# Substitutions in a minibinder against a DUF6431 domain-containing protein

The target is a DUF6431 domain-containing protein from Betaproteobacteria.

Target sequence: MQRIVAGISTLEQHLETVKGKREVYRPPSCPHCGIKLLCQHGYYYRKADRRVQRPSLNPVPICRYRCGGCRRTCSRLPECIAPRRWYDWSVQQNALSARLDGRPVGGGGDDGQPAVRSTGRWWAWLQARGPIFAFSLRCRFRELGRASDFTGFWRQVFATLGLPRAMAWLDREMSVP

Starting binder sequence: NETMKKIDLLIRVMRRRTREYNEAVASGASGISPNGYSTDPKDFAEDLANFRKLLAELIKELQ

Modelled complex:
């Protein structure tokens, strides 16, 4: 089951979608048991707006559904909110780009910049999962198929797709942690 | 018949969903019902619309 709804790329767009077109967030089937009987189960809230701007958009509502069969809950997320992470994909992309370019991690100061431990974990994750991600992305996006090395490939992904779109596509093919 | 089993399950879930919604309206309750369903009227209307779409799809499978 795809947990990321493609095409919703900003928190502002997400909030408008929840107000006007939230049915896009209803999963087509239960990710636990596969039946198609999902009912509205209200919202849960994330501190997904990590920007320093005021006023903050937090707390950000996430649509939640209850399965009529197995009774478990589930949700789908916009591209701009990373599953099981405190920081959105764009913040992660900036930190990973610094690593790819050999620049200091956190090189912008403390203006919403993540801790060094967080960026190290993201780097290790990309190194560990990168080959599987690269295979799937190359199958879909022809322009990515020529870079042969890790650094060149991920620079191209960031320049052409951005991490948010790359992860939304990968979620269609596999679960993205 | 597997399609008929799916239709039966859908109807049972929808009846339970509707009962809990009606009970919430009658009591003035708000929030999430004991079976985990939203008591918001807009949420119920969206669930009902989704169930009707699913029922139509299953009926087409019988034809």
């Amino acid at each position: 089951m795809q947990r990321i709804v493609a095409g919703i790329s900003t928190l502002e767009q997400h909030l408008e979608t929840v107000k006007g077109k939230r049915e896009v967030y209803r999963p087509p089937s239960c990710p636990h048991c596969g039946i198609k009987l999902l009912c509205q189960h209200g919202y849960y809230y994330r501190k997904a707006d990590r920007r320093v701007q005021r006023p903050s958009l937090n707390p950000v509502p996430i649509c939640r559904y209850r399965c009529g069969g197995c009774r478990r809950t589930c949700s789908r997320l916009p591209e701009c909110i990373a599953p099981r992470r405190w920081y959105d994909w764009s913040v992660q992309q900036n930190a990973l780009s610094a690593r790819l370019d050999g620049r200091p991690v956190g090189g912008g100061g403390d203006d919403g910049q993540p801790a060094v431990r967080s960026t190290g974990r993201w780097w290790a994750w990309l190194q560990a999962r990168g080959p599987i991600f690269a295979f799937s992305l190359r199958c879909r996006f022809r322009e990515l198929g020529r870079a042969s090395d890790f650094t060149g490939f991920w620079r191209q992904v960031f320049a052409t797709l951005g991490l948010p779109r790359a992860m939304a596509w990968l979620d269609r093919e596999m679960s993205v942690p | 018949n597997e399609t008929m089993k799916k239709i039966d399950l859908l109807i049972r879930v929808m009846r339970r969903r509707t009962r809990e919604y009606n009970e919430a309206v009658a009591s003035g309750a708000s929030g999430i019902s004991p079976n985990g369903y939203s008591t918001d009227p807009k949420d119920f209307a969206e669930d009902l619309a989704n169930f009707r779409k699913l029922l139509a799809e299953l009926i087409k499978e019988l034809q």

All structures and binding effects here are computed, and would need experiments to confirm them.

## The binder loop and flanking helices

The first step changes binder glycine 36 to threonine, and computed binding is essentially unaltered. Gly36, in the loop, hydrogen-bonds to target His41 through its backbone. Threonine keeps that bond and adds a backbone bond to target Arg66. Neither needs a particular side chain, which may explain the tolerance. The starting design remains the incumbent, the best so far and the basis for the next step.

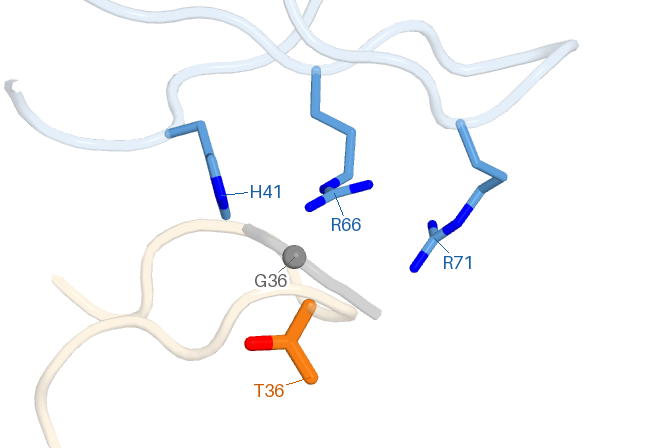
Glycine 36 to threonine, with the old residue in gray, the new one in orange, and target His41, Arg66 and Arg71 in blue. Here and below, any dashes link polar atoms that lie close in one sampled model; some don't hold up in repeat predictions, and the text doesn't count them.

The predicted effect of asparagine 35 to leucine plus phenylalanine 51 to serine is strongly negative. In the incumbent, loop residue Asn35 hydrogen-bonds to target Arg71, and Phe51 in helix 2 rests on target Leu37 and Cys39. The variant cannot be placed reliably on the target. Leucine has no polar side-chain group and serine offers little hydrophobic surface, so either could be responsible.

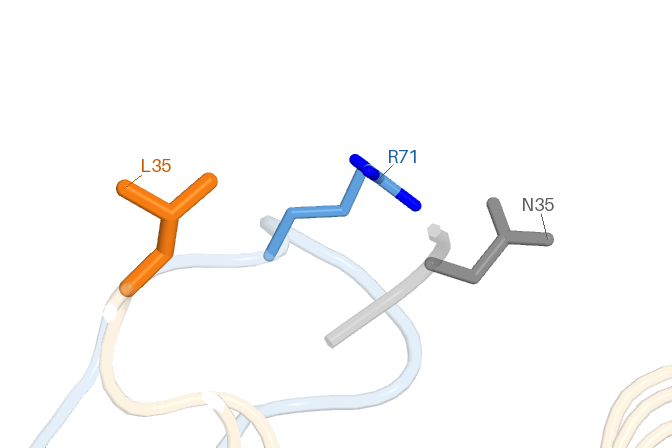
Asparagine 35 to leucine near target Arg71, with the variant overlaid on the earlier design's pose.

Placed in the incumbent, arginine 16 to leucine and glycine 36 to tyrosine seem inconsequential for predicted binding, and neither is kept. Binder Arg16, in helix 1, hydrogen-bonds to the backbone of target Gly68, whereas leucine only grazes target Arg71. Binder Tyr36 preserves the backbone bond to target His41, again suggesting that the main chain does the work at this position.

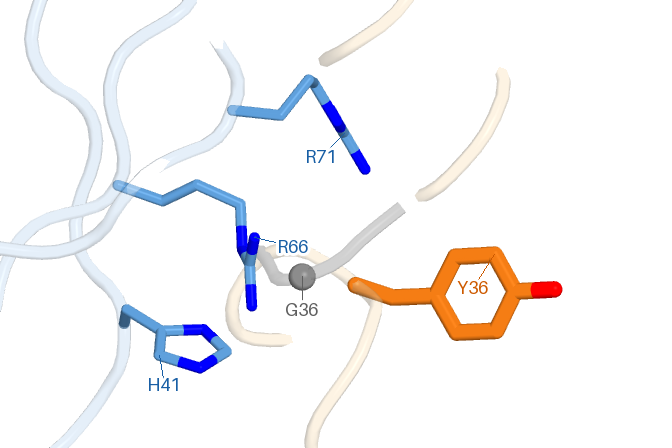
Glycine 36 to tyrosine beside target His41, Arg66 and Arg71.

Taken as a pair, tyrosine 37 to asparagine and phenylalanine 51 to methionine appear to disfavor modelled binding heavily. Binder Tyr37 lies against target Cys39 and Arg66, and binder Phe51 also covers that cysteine. Without the two rings, no dependable binding arrangement emerges. Methionine is still hydrophobic, but it may not make up for losing both broad, rigid surfaces.

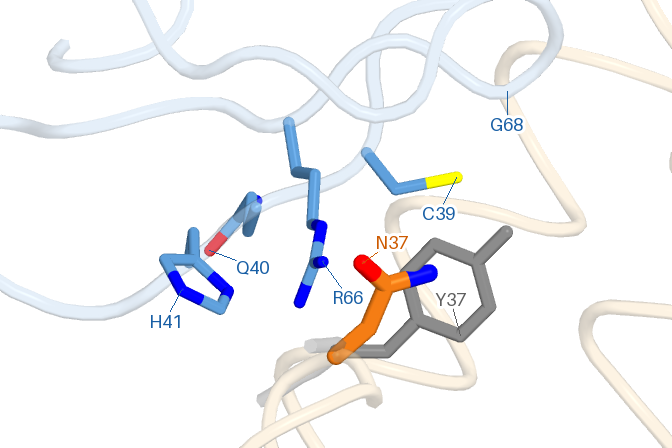
Tyrosine 37 to asparagine, with target Cys39, Gln40, His41, Arg66 and Gly68.

Applied to this binder, leucine 10 to valine with arginine 17 to valine is predicted to be detrimental. Both shorten side chains in helix 1. Val10 still reaches target Leu37, but Val17 loses the contact arginine makes with target Cys39. The loop's contacts change too, with binder Ile32 and Gly36 trading target His41 for Tyr43. Less bulk on this helix may alter how the binder sits.

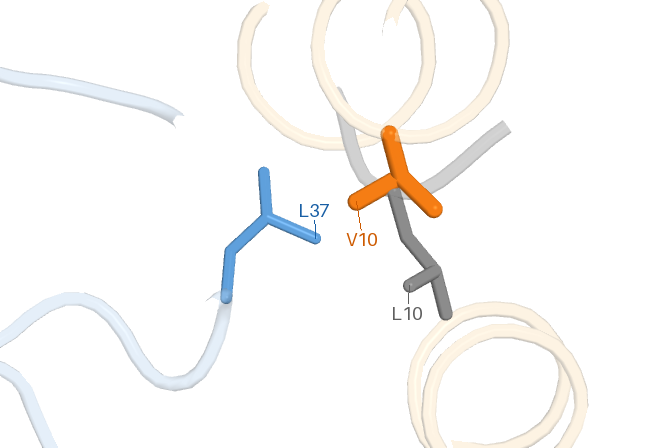
Leucine 10 to valine next to target Leu37.

## Positions outside the contact surface

The model says lysine 6 to glutamine together with leucine 48 to glutamate strengthens the interface, and this variant becomes the incumbent. Neither position, in helix 1 and helix 2 respectively, touches the target consistently before or after, so contacts do not explain the gain. Both substitutions make the binder more negative, which might suit a site rich in arginine.

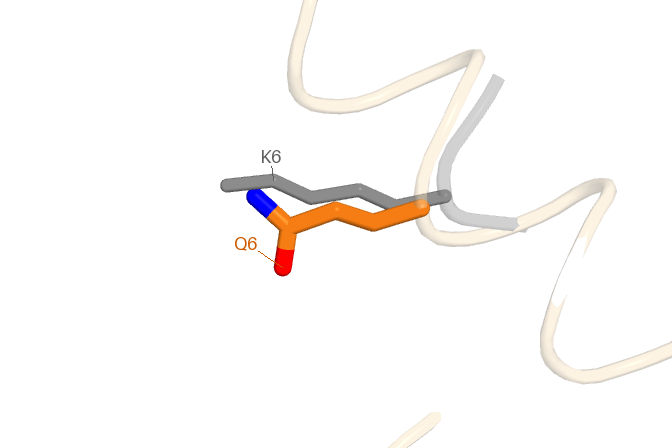
Lysine 6 to glutamine, with no target residue near enough to draw.

For threonine 39 to asparagine, computed binding is about the same, so the incumbent keeps Thr39. This loop position has no lasting contact with the target as either small polar residue. Binder Arg17 loses its contact with target Cys39, at no evident cost.

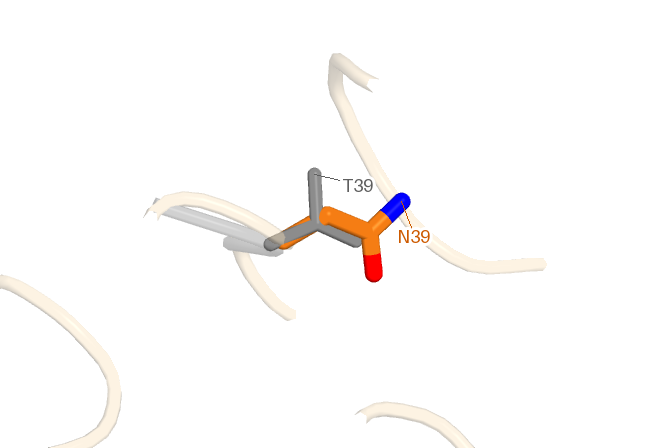
Threonine 39 to asparagine, with no target residue within drawing range.

## The helices and target Arg22, Arg26 and Leu37

The effect of isoleucine 32 to leucine plus aspartate 43 to tryptophan on predicted binding is negative. Binder Leu32 keeps the loop's contact with target His41. In helix 2, Trp43 spreads over target Arg22, Gln40, Gly42, Tyr43 and Cys63, but gives up aspartate's salt bridge to Arg22. The extra surface may be a poor trade for the charge pair, though the loop substitution could also contribute.

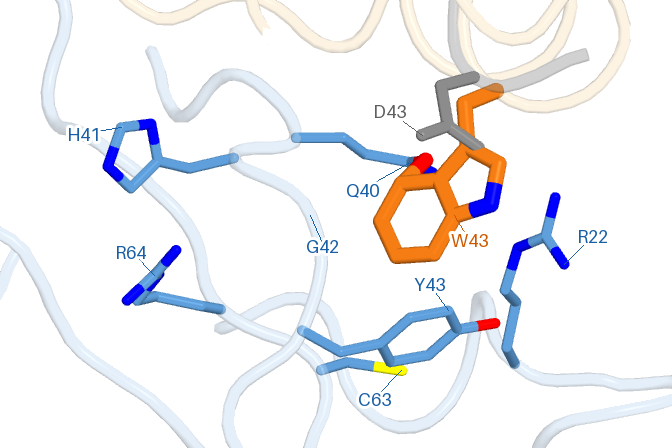
Aspartate 43 to tryptophan among target residues including Arg22, Gln40, Tyr43 and Cys63.

Introduced into the incumbent, aspartate 47 to glutamate and phenylalanine 51 to tyrosine seem highly unfavorable to modelled binding. Binder Asp47 forms a salt bridge with target Arg26, sits against Cys39 and Gln40, and hydrogen-bonds to the Gln40 backbone. Binder Phe51 only brushes target Leu37 in this incumbent. The variant has no trustworthy bound structure, perhaps because this area has little room for an extra methylene or hydroxyl.

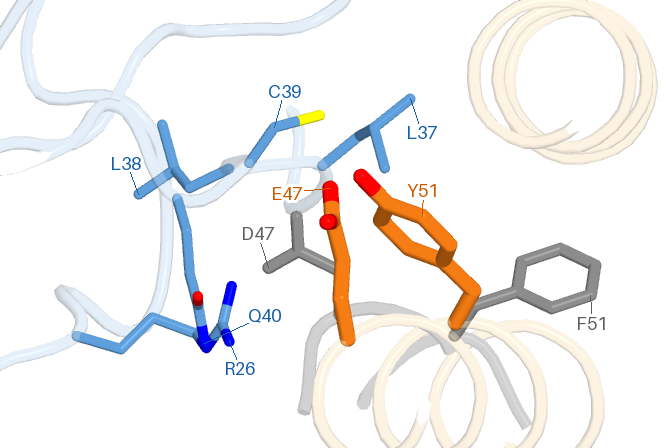
Aspartate 47 to glutamate and phenylalanine 51 to tyrosine, with target Arg26 and Leu37 through Gln40.

Taken together, leucine 10 to isoleucine and lysine 42 to glutamate appear to favor predicted binding, and both join the incumbent. Binder Ile10 stays on target Leu37, and binder Gln6 gains a hydrogen bond to the backbone of target Lys36. In helix 2, Lys42 skims target Lys19 and Arg22, while Glu42 skims only Arg22. Reversing the charge beside these basic residues plausibly relieves repulsion, but the two substitutions' shares cannot be separated.

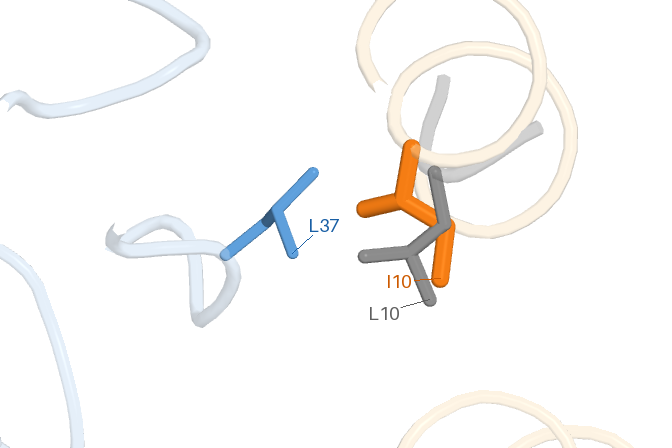
Leucine 10 to isoleucine beside target Leu37.

Applied to this binder, glutamate 20 to aspartate is predicted to be neutral, and it is not carried forward. Neither acid at this helix 1 position engages the target steadily. Elsewhere, binder Met14 picks up target Leu37 and binder Asn35 loses its hydrogen bond to target Arg71, changes that seem minor or offsetting.

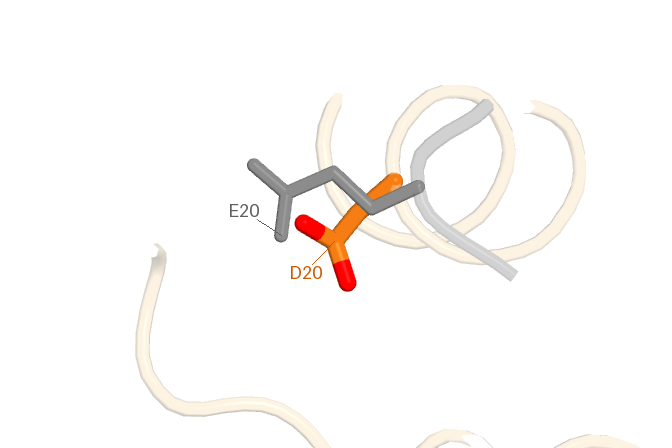
Glutamate 20 to aspartate, with no target residue close enough to show.

The model says glutamate 20 to aspartate combined with asparagine 50 to aspartate weakens the interface. Since Asp20 alone is neutral, the result points to Asp50 in helix 2. Like asparagine, it lies against target Arg26, but it also brings a negative charge near target Glu23. An acid beside an arginine looks attractive, yet the neighboring carboxylate may outweigh the benefit.

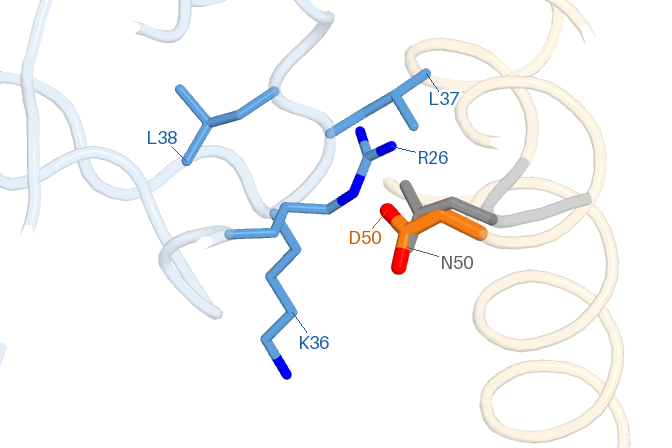
Asparagine 50 to aspartate, with target Arg26, Lys36, Leu37 and Leu38.

## Along helix 2 and its neighbors

For aspartate 43 to glutamate, the computed result is tighter binding, making this the new incumbent. Binder Glu43 retains the salt bridge to target Arg22 and the contact with Gln40. It adds a backbone hydrogen bond to target Gln40, and both touches and hydrogen-bonds to target Tyr43. Binder Glu42 now pairs with target Arg22 as well. The added methylene probably supplies reach while preserving the charge that tryptophan lacks.

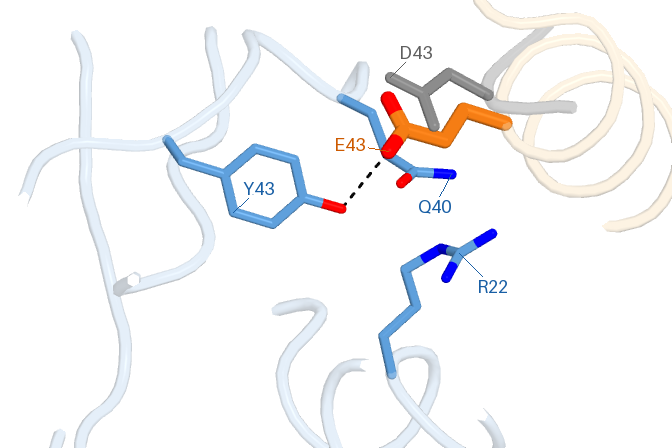
Aspartate 43 to glutamate beside target Arg22, Gln40 and Tyr43.

The modelled effect of glutamate 46 to aspartate plus aspartate 47 to glutamate is strongly negative. Both binder acids keep their salt bridges, to target Arg22 and Arg26 respectively, but each loses a hydrogen bond to target Gln40. In the loop, binder Ile32 and Gly36 let go of target His41, and binder Tyr37 leaves target Cys39. Charge is unchanged, so side-chain length likely matters at one or both positions.

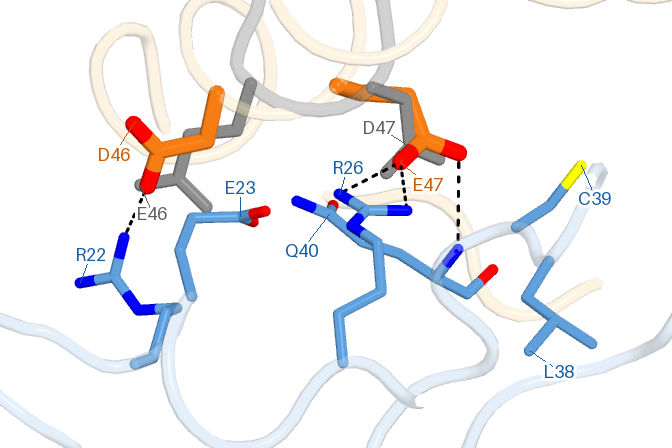
Glutamate 46 to aspartate and aspartate 47 to glutamate near target Arg22, Glu23, Arg26 and Gln40.

In the incumbent, aspartate 47 to glutamate with asparagine 50 to glutamate seems very unfavorable to predicted binding. Both original binder residues contact target Arg26, and the variant finds no convincing placement. Glu50 could be repelled by target Glu23. Binder Glu47 has now appeared in three large losses, which casts suspicion on it, although it always comes with another substitution.

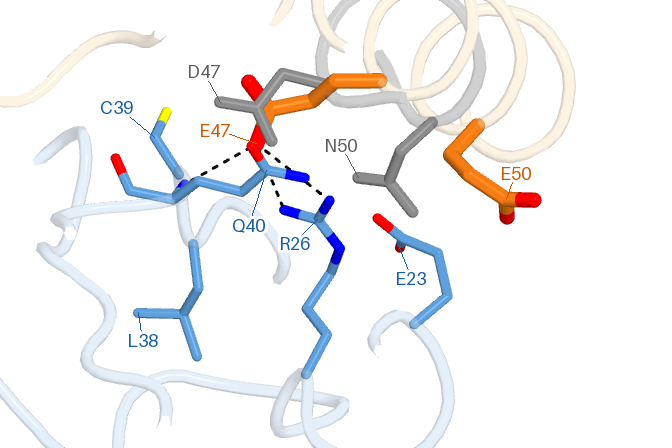
Aspartate 47 to glutamate and asparagine 50 to glutamate, with target Glu23, Arg26, Leu38, Cys39 and Gln40.

As a pair, isoleucine 32 to serine and asparagine 50 to tyrosine appear to disfavor computed binding sharply. Binder Ser32 loses isoleucine's contact with target His41. Binder Tyr50 stays on target Arg26 and adds a hydrogen bond to the backbone of target Lys36. Helix 1 gains contacts, but binder Tyr37 leaves target Cys39 and binder Ser38 loses its backbone pairing with target Gln40. The additions apparently cannot replace the loop's hold on the target strand.

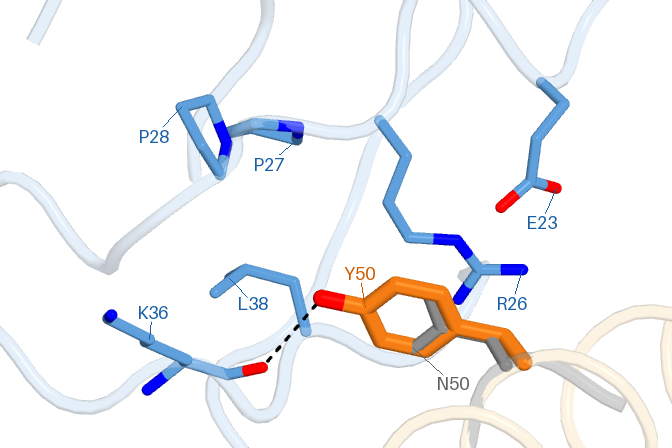
Asparagine 50 to tyrosine among target residues including Glu23, Arg26 and Lys36.

Applied alone, leucine 54 to glutamate is predicted to be detrimental to binding. Both versions of this helix 2 residue rest against target Lys36, and glutamate forms no salt bridge with it. Much of a lysine side chain is hydrocarbon, and leucine is probably the better partner for that portion.

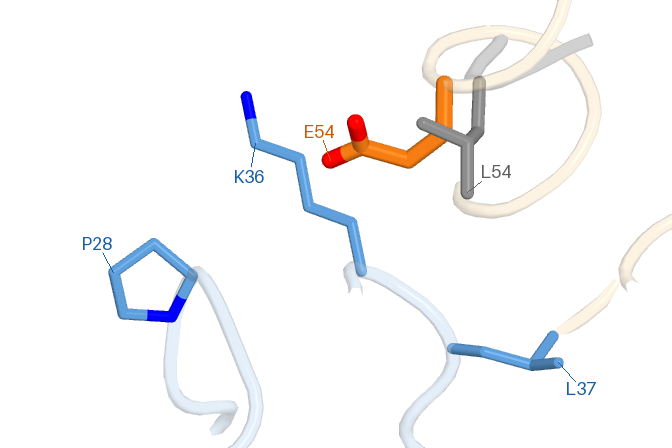
Leucine 54 to glutamate, with target Pro28, Lys36 and Leu37.

The model says glutamate 46 to arginine greatly weakens the interface. Binder Glu46 forms a salt bridge with target Arg22 and a hydrogen bond with target Gln40, despite lying near target Glu23. With arginine, no reliable complex is predicted. Any attraction to Glu23 is presumably outweighed by losing the salt bridge and setting a positive charge against Arg22.

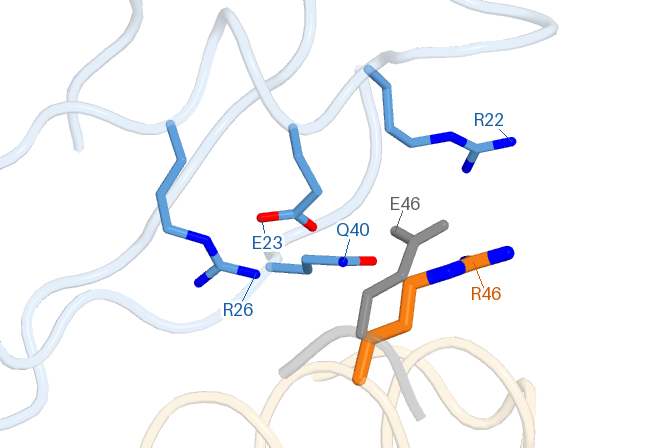
Glutamate 46 to arginine near target Arg22, Glu23, Arg26 and Gln40.

For isoleucine 10 to phenylalanine with asparagine 50 to isoleucine, computed binding is much weaker. Binder Phe10 still meets target Leu37 and binder Ile50 still meets target Arg26, but the binder shifts, and its Ser38 loses the backbone pairing with target Gln40. Either the larger ring or the branched nonpolar side chain could be pushing the loop out of position.

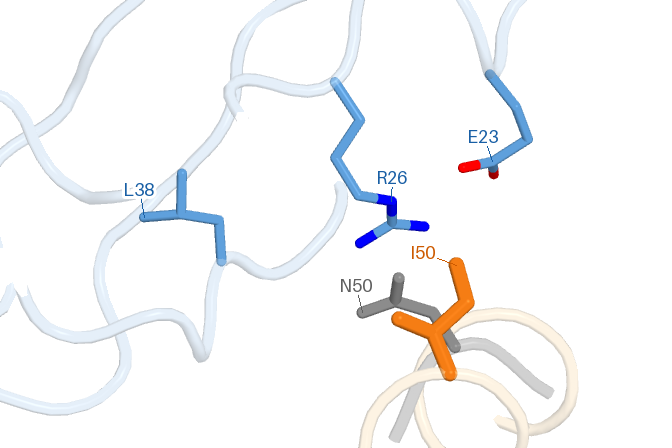
Asparagine 50 to isoleucine beside target Glu23, Arg26 and Leu38.

## The interface as a whole

The best design carries lysine 6 to glutamine, leucine 10 to isoleucine, lysine 42 to glutamate, aspartate 43 to glutamate and leucine 48 to glutamate. Its predicted binding is far better than the starting design's, and its interface is modelled with confidence.

Final binder sequence: NETMKQIDLIIRVMRRRTREYNEAVASGASGISPNGYSTDPEEFAEDEANFRKLLAELIKELQ

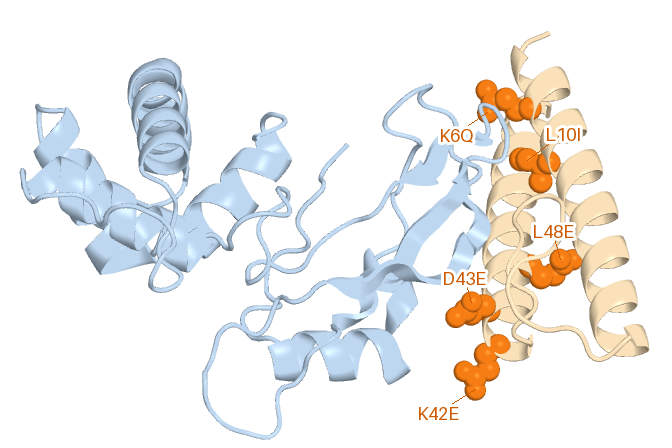
The final complex, with the target in pale blue, the binder in pale orange and the side chains that differ from the start as orange spheres.

The predictions favor an acidic binder helix 2 with carefully matched side-chain lengths: glutamates at 42, 43 and 46 around target Arg22, and aspartate at 47 between target Arg26 and Gln40. Single substitutions support Glu43 and Glu46, while the case for the other two rests on pairs. Farther along, the favored binder residues are uncharged, with a small polar Asn50 against target Arg26 and a nonpolar Leu54 against target Lys36.

They also favor hydrophobic cover for target Leu37, supplied by binder Leu9, Ile10, Val13 and Phe51, with the rings of binder Tyr37 and Phe51 over target Cys39. The loop does best with binder Ile32 on target His41 and the backbone of binder Ser38 paired with target Gln40. Binder positions 16, 20, 36 and 39 tolerate the substitutions tried.

The predictions argue against a positive charge at binder position 46 and acids at 50 or 54. Less directly, they discourage lengthening Asp47, replacing Phe51, and gaining contacts at the expense of a salt bridge or the loop's backbone pairing.